# Side-chain preferences at an antibody interface with transcription-repair coupling factor

A leucine near the end of a helix marks the site considered here, offering an antibody both a hydrophobic side chain and an accessible backbone. It belongs to the target, a sequence from the transcription-repair coupling factor of Gammaproteobacteria.

Target sequence: MDNTYLTTSELSKRIKYDERVIREQLKDSVLFEGVHYIRPFGGRKILFIWERVEEEMLSGVSMQSLITGL

Starting antibody Fv: VH: QVQLVQSGAEVKKPGASVKVSCKASGYTFTKYGIHWVRQAPGQGLEWIGYIRPSNGDTYYNQKFKNRVTMTRDTSTSTAYMELSRLRSEDTAVYYCARWEFRYDEGVAVLAIWGQGTTLTVSS VL: DIQMTQSPSSLSASVGDRVTITCKASQSLLFNGNNFLNWYQQKPGKAPKLLIYAASSLQSGVPSRFSGSGSGTDFTLTISPVQAEDFATYYCQQLVSPLQTFGAGTKLELK

The structures and binding effects described here are predicted by a model, and none is an experimental result. Numbering is sequential along each chain. Binder residues are marked VH or VL, and unmarked residues belong to the target.

In the starting design, VH surrounds that leucine, Leu58, and the adjoining loop at Gly60 and Val61. VL meets the stretch from Lys16 to Gln25, along with Ser62, Gln64 and Ser65.

## The CDR-L1 and CDR-H1 surfaces

The first trial swaps VL phenylalanine 36 to tyrosine, and the resulting Fv is predicted to be a weaker binder than the starting design. The phenylalanine rests against Ser62 and Gln64. The added hydroxyl may be hard to accommodate there, but the variant cannot be placed reliably enough to tell.

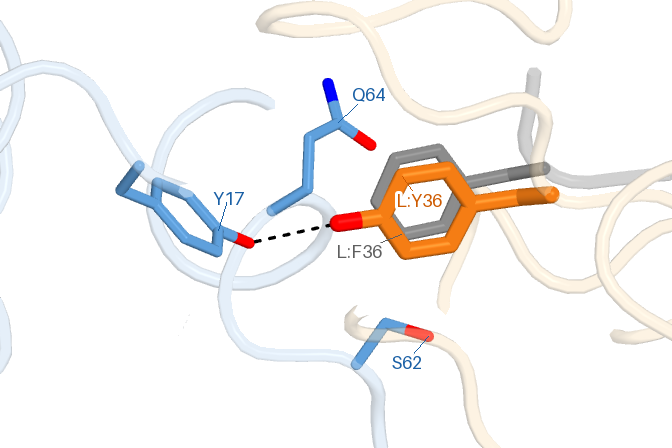
VL phenylalanine 36 to tyrosine, with the old side chain gray, the new one orange, and target Tyr17, Ser62 and Gln64 blue. Only one of the repeated predictions is pictured each time, with dashes for its possible hydrogen bonds; the description keeps to bonds found in a majority of the models.

There is reason to expect that VL asparagine 32 to aspartate makes binding stronger. The asparagine hydrogen-bonds to the backbones of Lys16 and Asp18. Aspartate keeps the Asp18 bond and the Tyr17 contact and adds packing against Asp18 and Val21, while VH Gly106 gains a backbone hydrogen bond with Tyr17. This fit may outweigh the repulsion expected from Asp18. The variant becomes the best design so far.

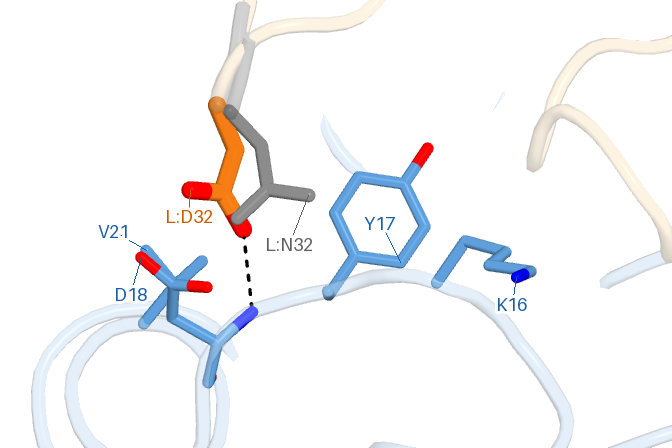
VL asparagine 32 to aspartate, beside target Lys16, Tyr17, Asp18 and Val21.

For the variant combining VL asparagine 34 to aspartate with VL phenylalanine 36 to lysine, affinity is estimated to be far lower than that of the best design so far. Charges replace an amide bonded to the Lys16 backbone and a ring lying against Ser62 and Gln64. No dependable structure emerges, and the two effects cannot be separated.

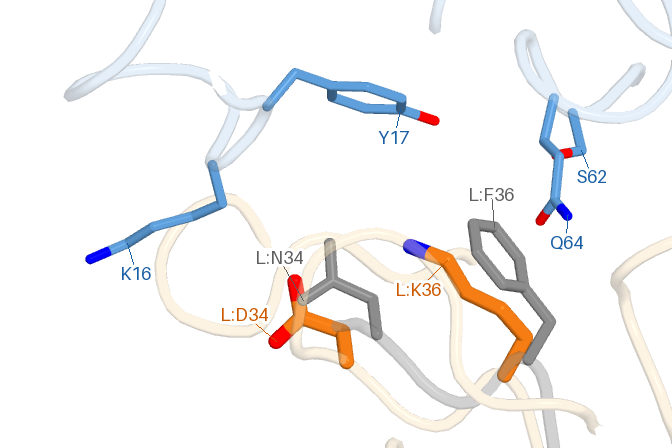
VL asparagine 34 to aspartate and VL phenylalanine 36 to lysine, with target Lys16, Tyr17, Ser62 and Gln64.

When it comes to VH glycine 33 to tyrosine, predicted binding gets much worse. The glycine forms a backbone-to-backbone hydrogen bond with Leu58. Such a close approach probably leaves no room for a ring, although the variant's own geometry is uncertain.

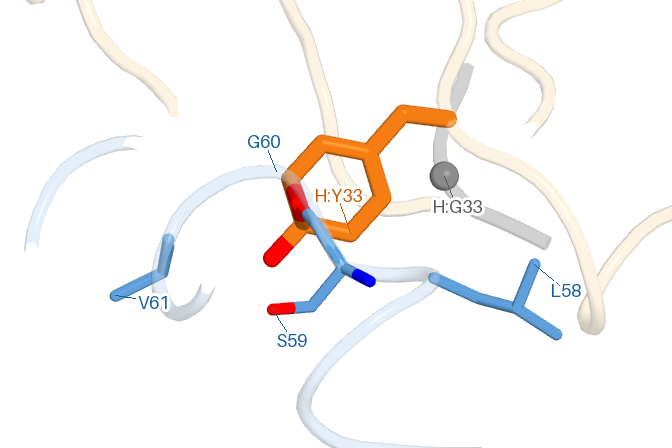
VH glycine 33 to tyrosine, near target Leu58, Ser59, Gly60 and Val61.

One would expect the VL phenylalanine 31 to glutamate variant to bind far more weakly than the best design so far. The ring lies among Tyr17, Val21, Gln25, Gln64 and Ile67, bridging separate stretches of the target. A carboxylate presumably suits this partly hydrophobic patch poorly, though the model gives it no trustworthy position.

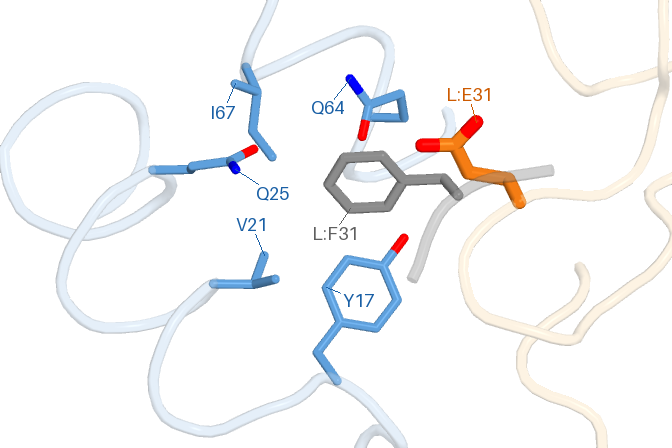
VL phenylalanine 31 to glutamate, among target Tyr17, Val21, Gln25, Gln64 and Ile67.

## The Gly60 loop and its flanks

Carrying VL proline 98 to arginine, the Fv is predicted to be a stronger binder than the best design so far. Proline touches Val61 and Ser65, whereas arginine lies against Val61 and Leu66 and forms a backbone-to-backbone hydrogen bond with Leu70. VL Phe31 also reaches Thr68 and VL Ser97 reaches Leu70, although some contacts with Tyr17 and Ser62 lapse. Since no salt bridge appears, the benefit may come from a freer backbone and a longer side chain. The swap is carried forward.

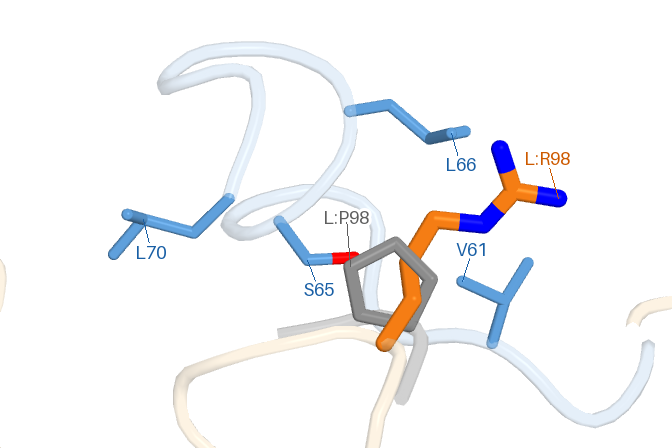
VL proline 98 to arginine, with target Val61, Ser65, Leu66 and Leu70.

The next trial pairs VH tryptophan 99 to phenylalanine with VL arginine 98 to proline, and there is reason to expect much weaker binding. Phenylalanine still meets Leu58, Gly60 and Val61, but loses Ser62 and lacks the indole nitrogen that bonds to the Met57 backbone. Proline gives up the Leu66 and Leu70 contacts. Undoing the previous swap probably explains part of the decline, leaving the phenylalanine's share unknown.

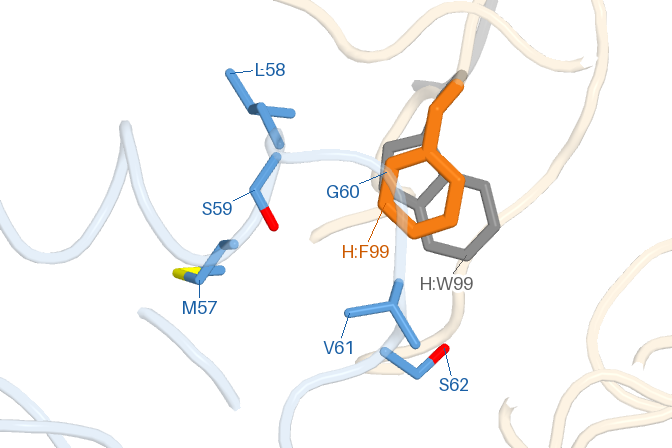
VH tryptophan 99 to phenylalanine, against target Met57 through Ser62.

With VH tyrosine 32 to glutamate and VL phenylalanine 36 to valine, affinity is estimated to be far below that of the best design so far. The new residues still touch Leu58 and Gln64, respectively, but VH Lys31 loses a salt bridge to Glu54, and backbone hydrogen bonds rearrange. Smaller side chains may cover these surfaces less well, though neither swap is tested alone.

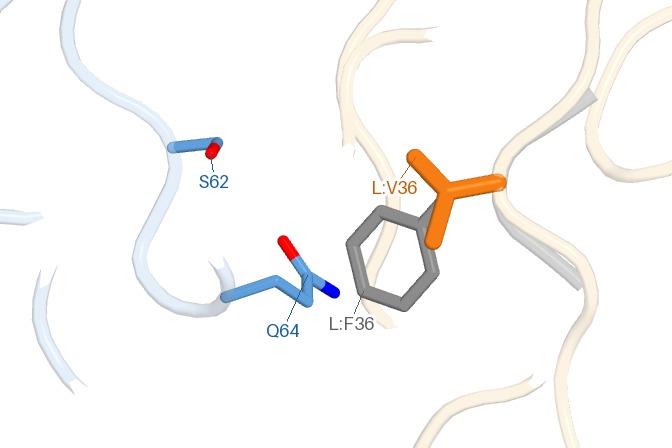
VL phenylalanine 36 to valine, beside target Ser62 and Gln64.

As for VH tryptophan 99 to threonine, modelled binding gets much worse. Threonine bonds to the Leu58 backbone and touches Gly60, but forfeits the Met57 bond and the packing against Leu58, Val61 and Ser62. Neighbouring VH contacts shift as well. This single swap suggests that new polar contacts cannot replace the broad face of the indole.

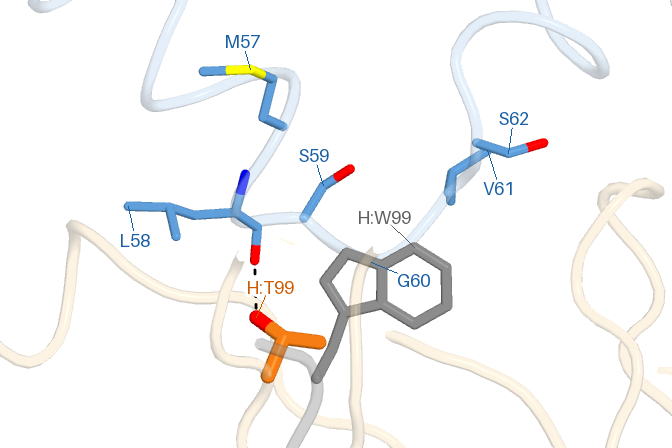
VH tryptophan 99 to threonine, against target Met57 through Ser62.

One would expect the VL leucine 99 to glutamine variant to bind about as tightly as the best design so far. Neither side chain makes lasting contact with the target, which plausibly explains the tolerance. The leucine stays in place for the next trial.

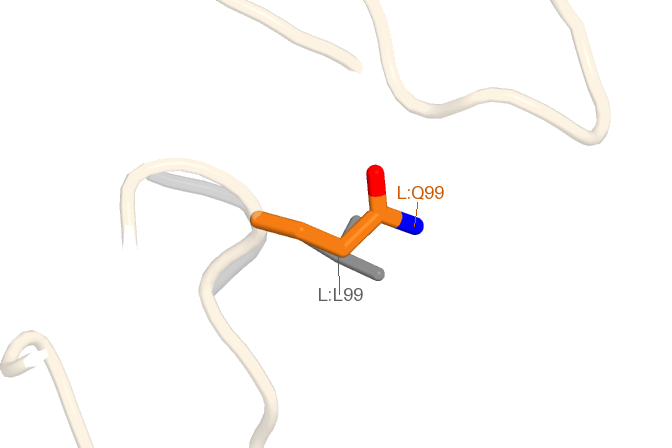
VL leucine 99 to glutamine, with no target residue near enough to draw.

Carrying VL aspartate 32 to methionine, the Fv is predicted to be a far weaker binder. Methionine rests on Tyr17 and Val21 but loses the hydrogen bond to the Asp18 backbone. VL Phe31 also parts from Val21, and VL Arg98 from Leu66. A short, hydrogen-bonding side chain seems to matter more here than relief from like charges.

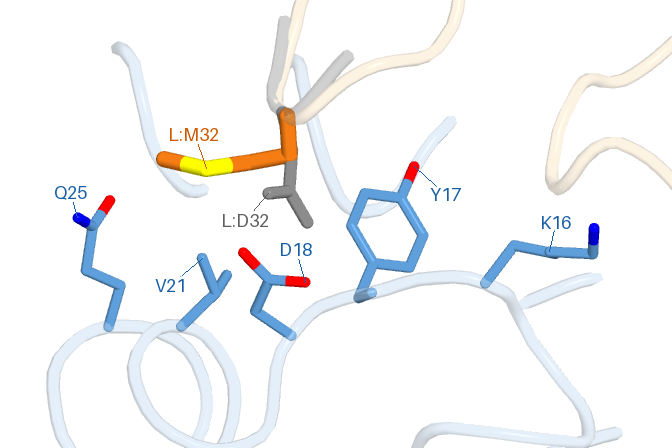
VL aspartate 32 to methionine, near target Tyr17, Asp18 and Val21.

There is reason to expect that VH tryptophan 99 to leucine, together with VL aspartate 32 to tyrosine, makes binding much weaker. Leucine retains only the Leu58 contact. Tyrosine trades the Asp18 backbone bond for one to Gln25 and lies against Val21 and Ile67, perhaps crowding VL Phe31, which loses Tyr17 and Val21. Either swap could account for the decline.

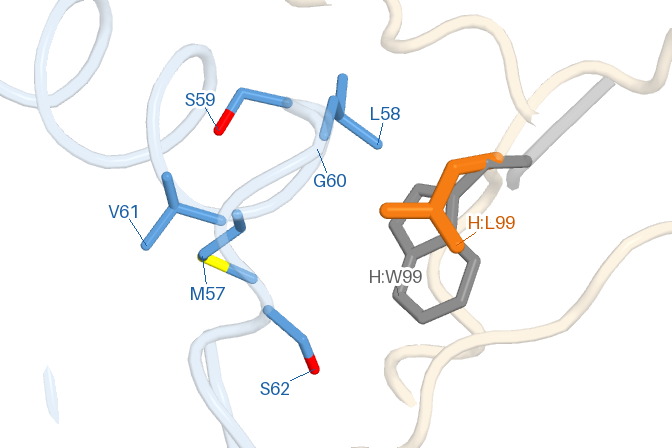
VH tryptophan 99 to leucine, against target Met57 through Ser62.

## The Lys16 region and the acidic helix

For VH glutamate 105 to arginine combined with VL leucine 99 to glutamine, affinity is estimated to be higher than that of the best design so far. Both residues at VH 105 merely graze Lys16, VL Gln99 has no stable partner on the target, and VL Asn34 loses its bond to the Lys16 backbone. These contacts do not explain the gain. Because the glutamine alone changes little, the arginine is the likelier cause, by itself or in combination. Both swaps are carried forward.

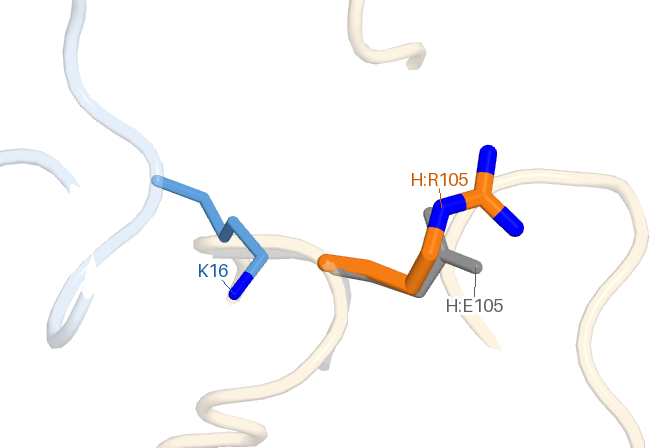
VH glutamate 105 to arginine, beside target Lys16.

When it comes to VH arginine 52 to aspartate with VH glycine 106 to aspartate, predicted binding gets far worse. The arginine forms a salt bridge with Glu56 and bonds to the Glu55 backbone, so an acid there may be repelled. The glycine skims Ile15, Lys16 and Tyr17, where space may be limited. Without a reliable structure or separate trials, both explanations remain tentative.

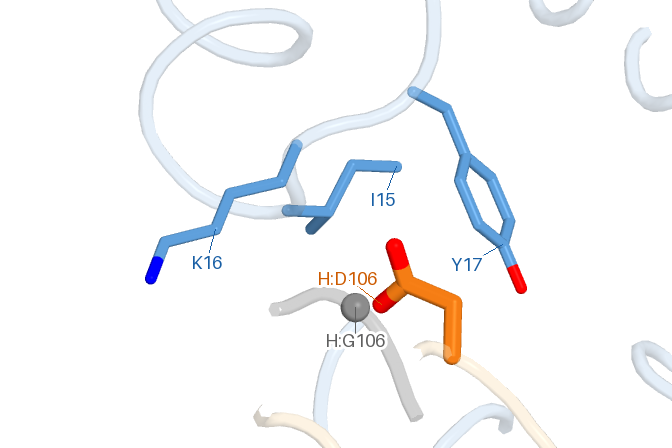
VH glycine 106 to aspartate, near target Ile15, Lys16 and Tyr17.

One would expect the variant with VL phenylalanine 31 to asparagine and VL leucine 95 to asparagine to bind much more weakly. The ring spans Tyr17, Val21, Gln64, Ile67 and Thr68, while the leucine only brushes Gln64. Loss of the ring is the more plausible cause, given the glutamate trial at VL 31, but the new complex is uncertain and both swaps may contribute.

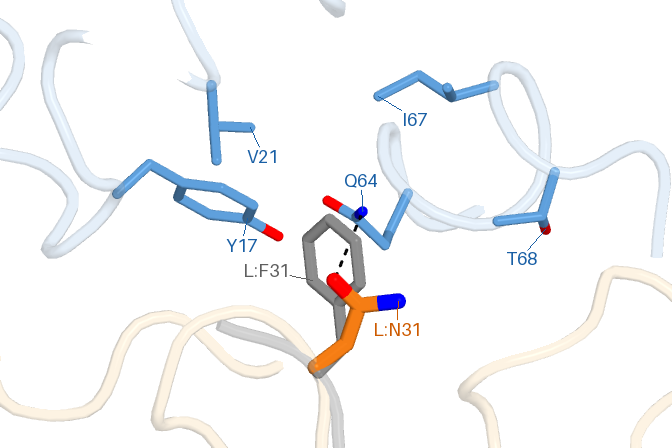
VL phenylalanine 31 to asparagine, among target Tyr17, Val21, Gln64, Ile67 and Thr68.

Carrying VH tyrosine 50 to glutamate, the Fv is predicted to be a much weaker binder. Tyrosine covers Gly60 and Val61, which glutamate scarcely reaches, and the contact between VL Arg98 and Leu66 also disappears. A flat ring probably fits this glycine-containing surface better than a flexible acid does.

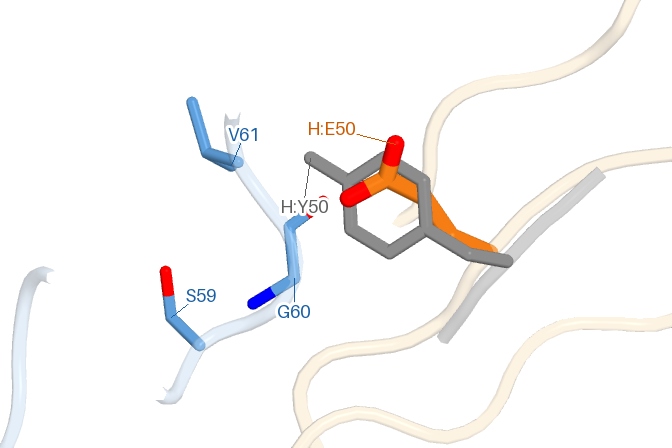
VH tyrosine 50 to glutamate, beside target Ser59, Gly60 and Val61.

There is reason to expect that VH tyrosine 103 to isoleucine makes binding weaker. Tyrosine sits against Trp50 and Met57 and hydrogen-bonds to Glu54. Isoleucine keeps Trp50 and picks up Arg14, apparently too little to offset losing Met57 and the hydrogen bond.

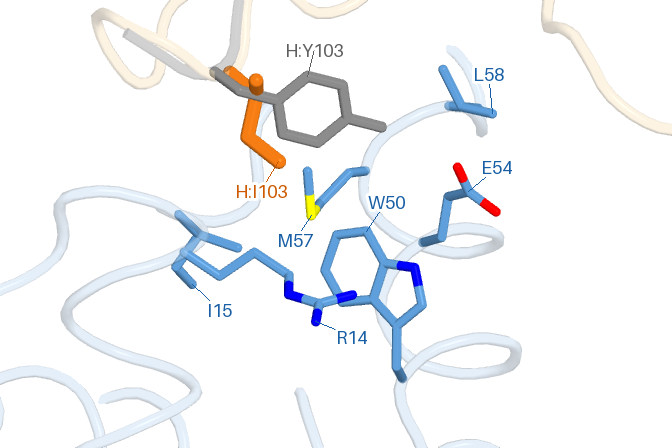
VH tyrosine 103 to isoleucine, with target Arg14, Trp50, Glu54 and Met57.

## The interface as a whole

The best design overall carries VH glutamate 105 to arginine, VL asparagine 32 to aspartate, VL proline 98 to arginine and VL leucine 99 to glutamine. It is predicted to bind far better than the starting design, through a confidently modelled interface.

Final sequence: VH: QVQLVQSGAEVKKPGASVKVSCKASGYTFTKYGIHWVRQAPGQGLEWIGYIRPSNGDTYYNQKFKNRVTMTRDTSTSTAYMELSRLRSEDTAVYYCARWEFRYDRGVAVLAIWGQGTTLTVSS VL: DIQMTQSPSSLSASVGDRVTITCKASQSLLFDGNNFLNWYQQKPGKAPKLLIYAASSLQSGVPSRFSGSGSGTDFTLTISPVQAEDFATYYCQQLVSRQQTFGAGTKLELK

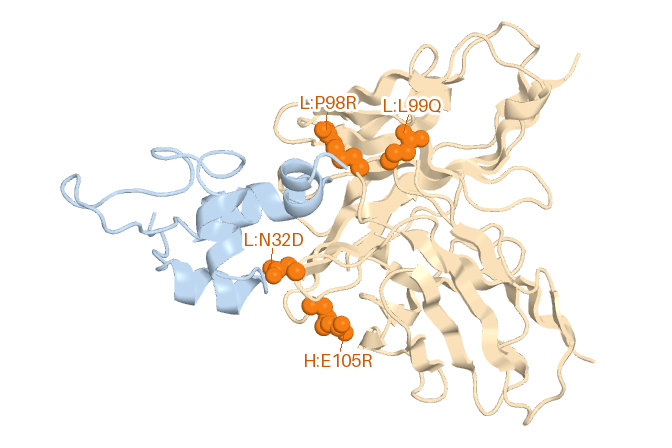
The final complex, with the target pale blue, the binder pale orange, and side chains that differ from the start as orange spheres.

The predictions favor aromatic packing combined with hydrogen bonds to the target's backbone. Along Met57 to Ser62, this means tryptophan at VH 99, tyrosine at VH 50 and a compact glycine at VH 33. On the acidic helix, they favor VH Tyr103 against Glu54 and, on evidence from a paired swap only, VH Arg52 against Glu56.

In VL, they favor phenylalanines at 31 and 36, a short hydrogen-bonding aspartate at 32, and arginine over proline at 98 to reach Leu66 and Leu70. VH Arg105 with VL Gln99 is also preferred, for reasons the contacts leave open. The changes to avoid are bulk at VH 33 or VL 32, even an added hydroxyl at VL 36, and small or charged replacements for the central aromatic rings.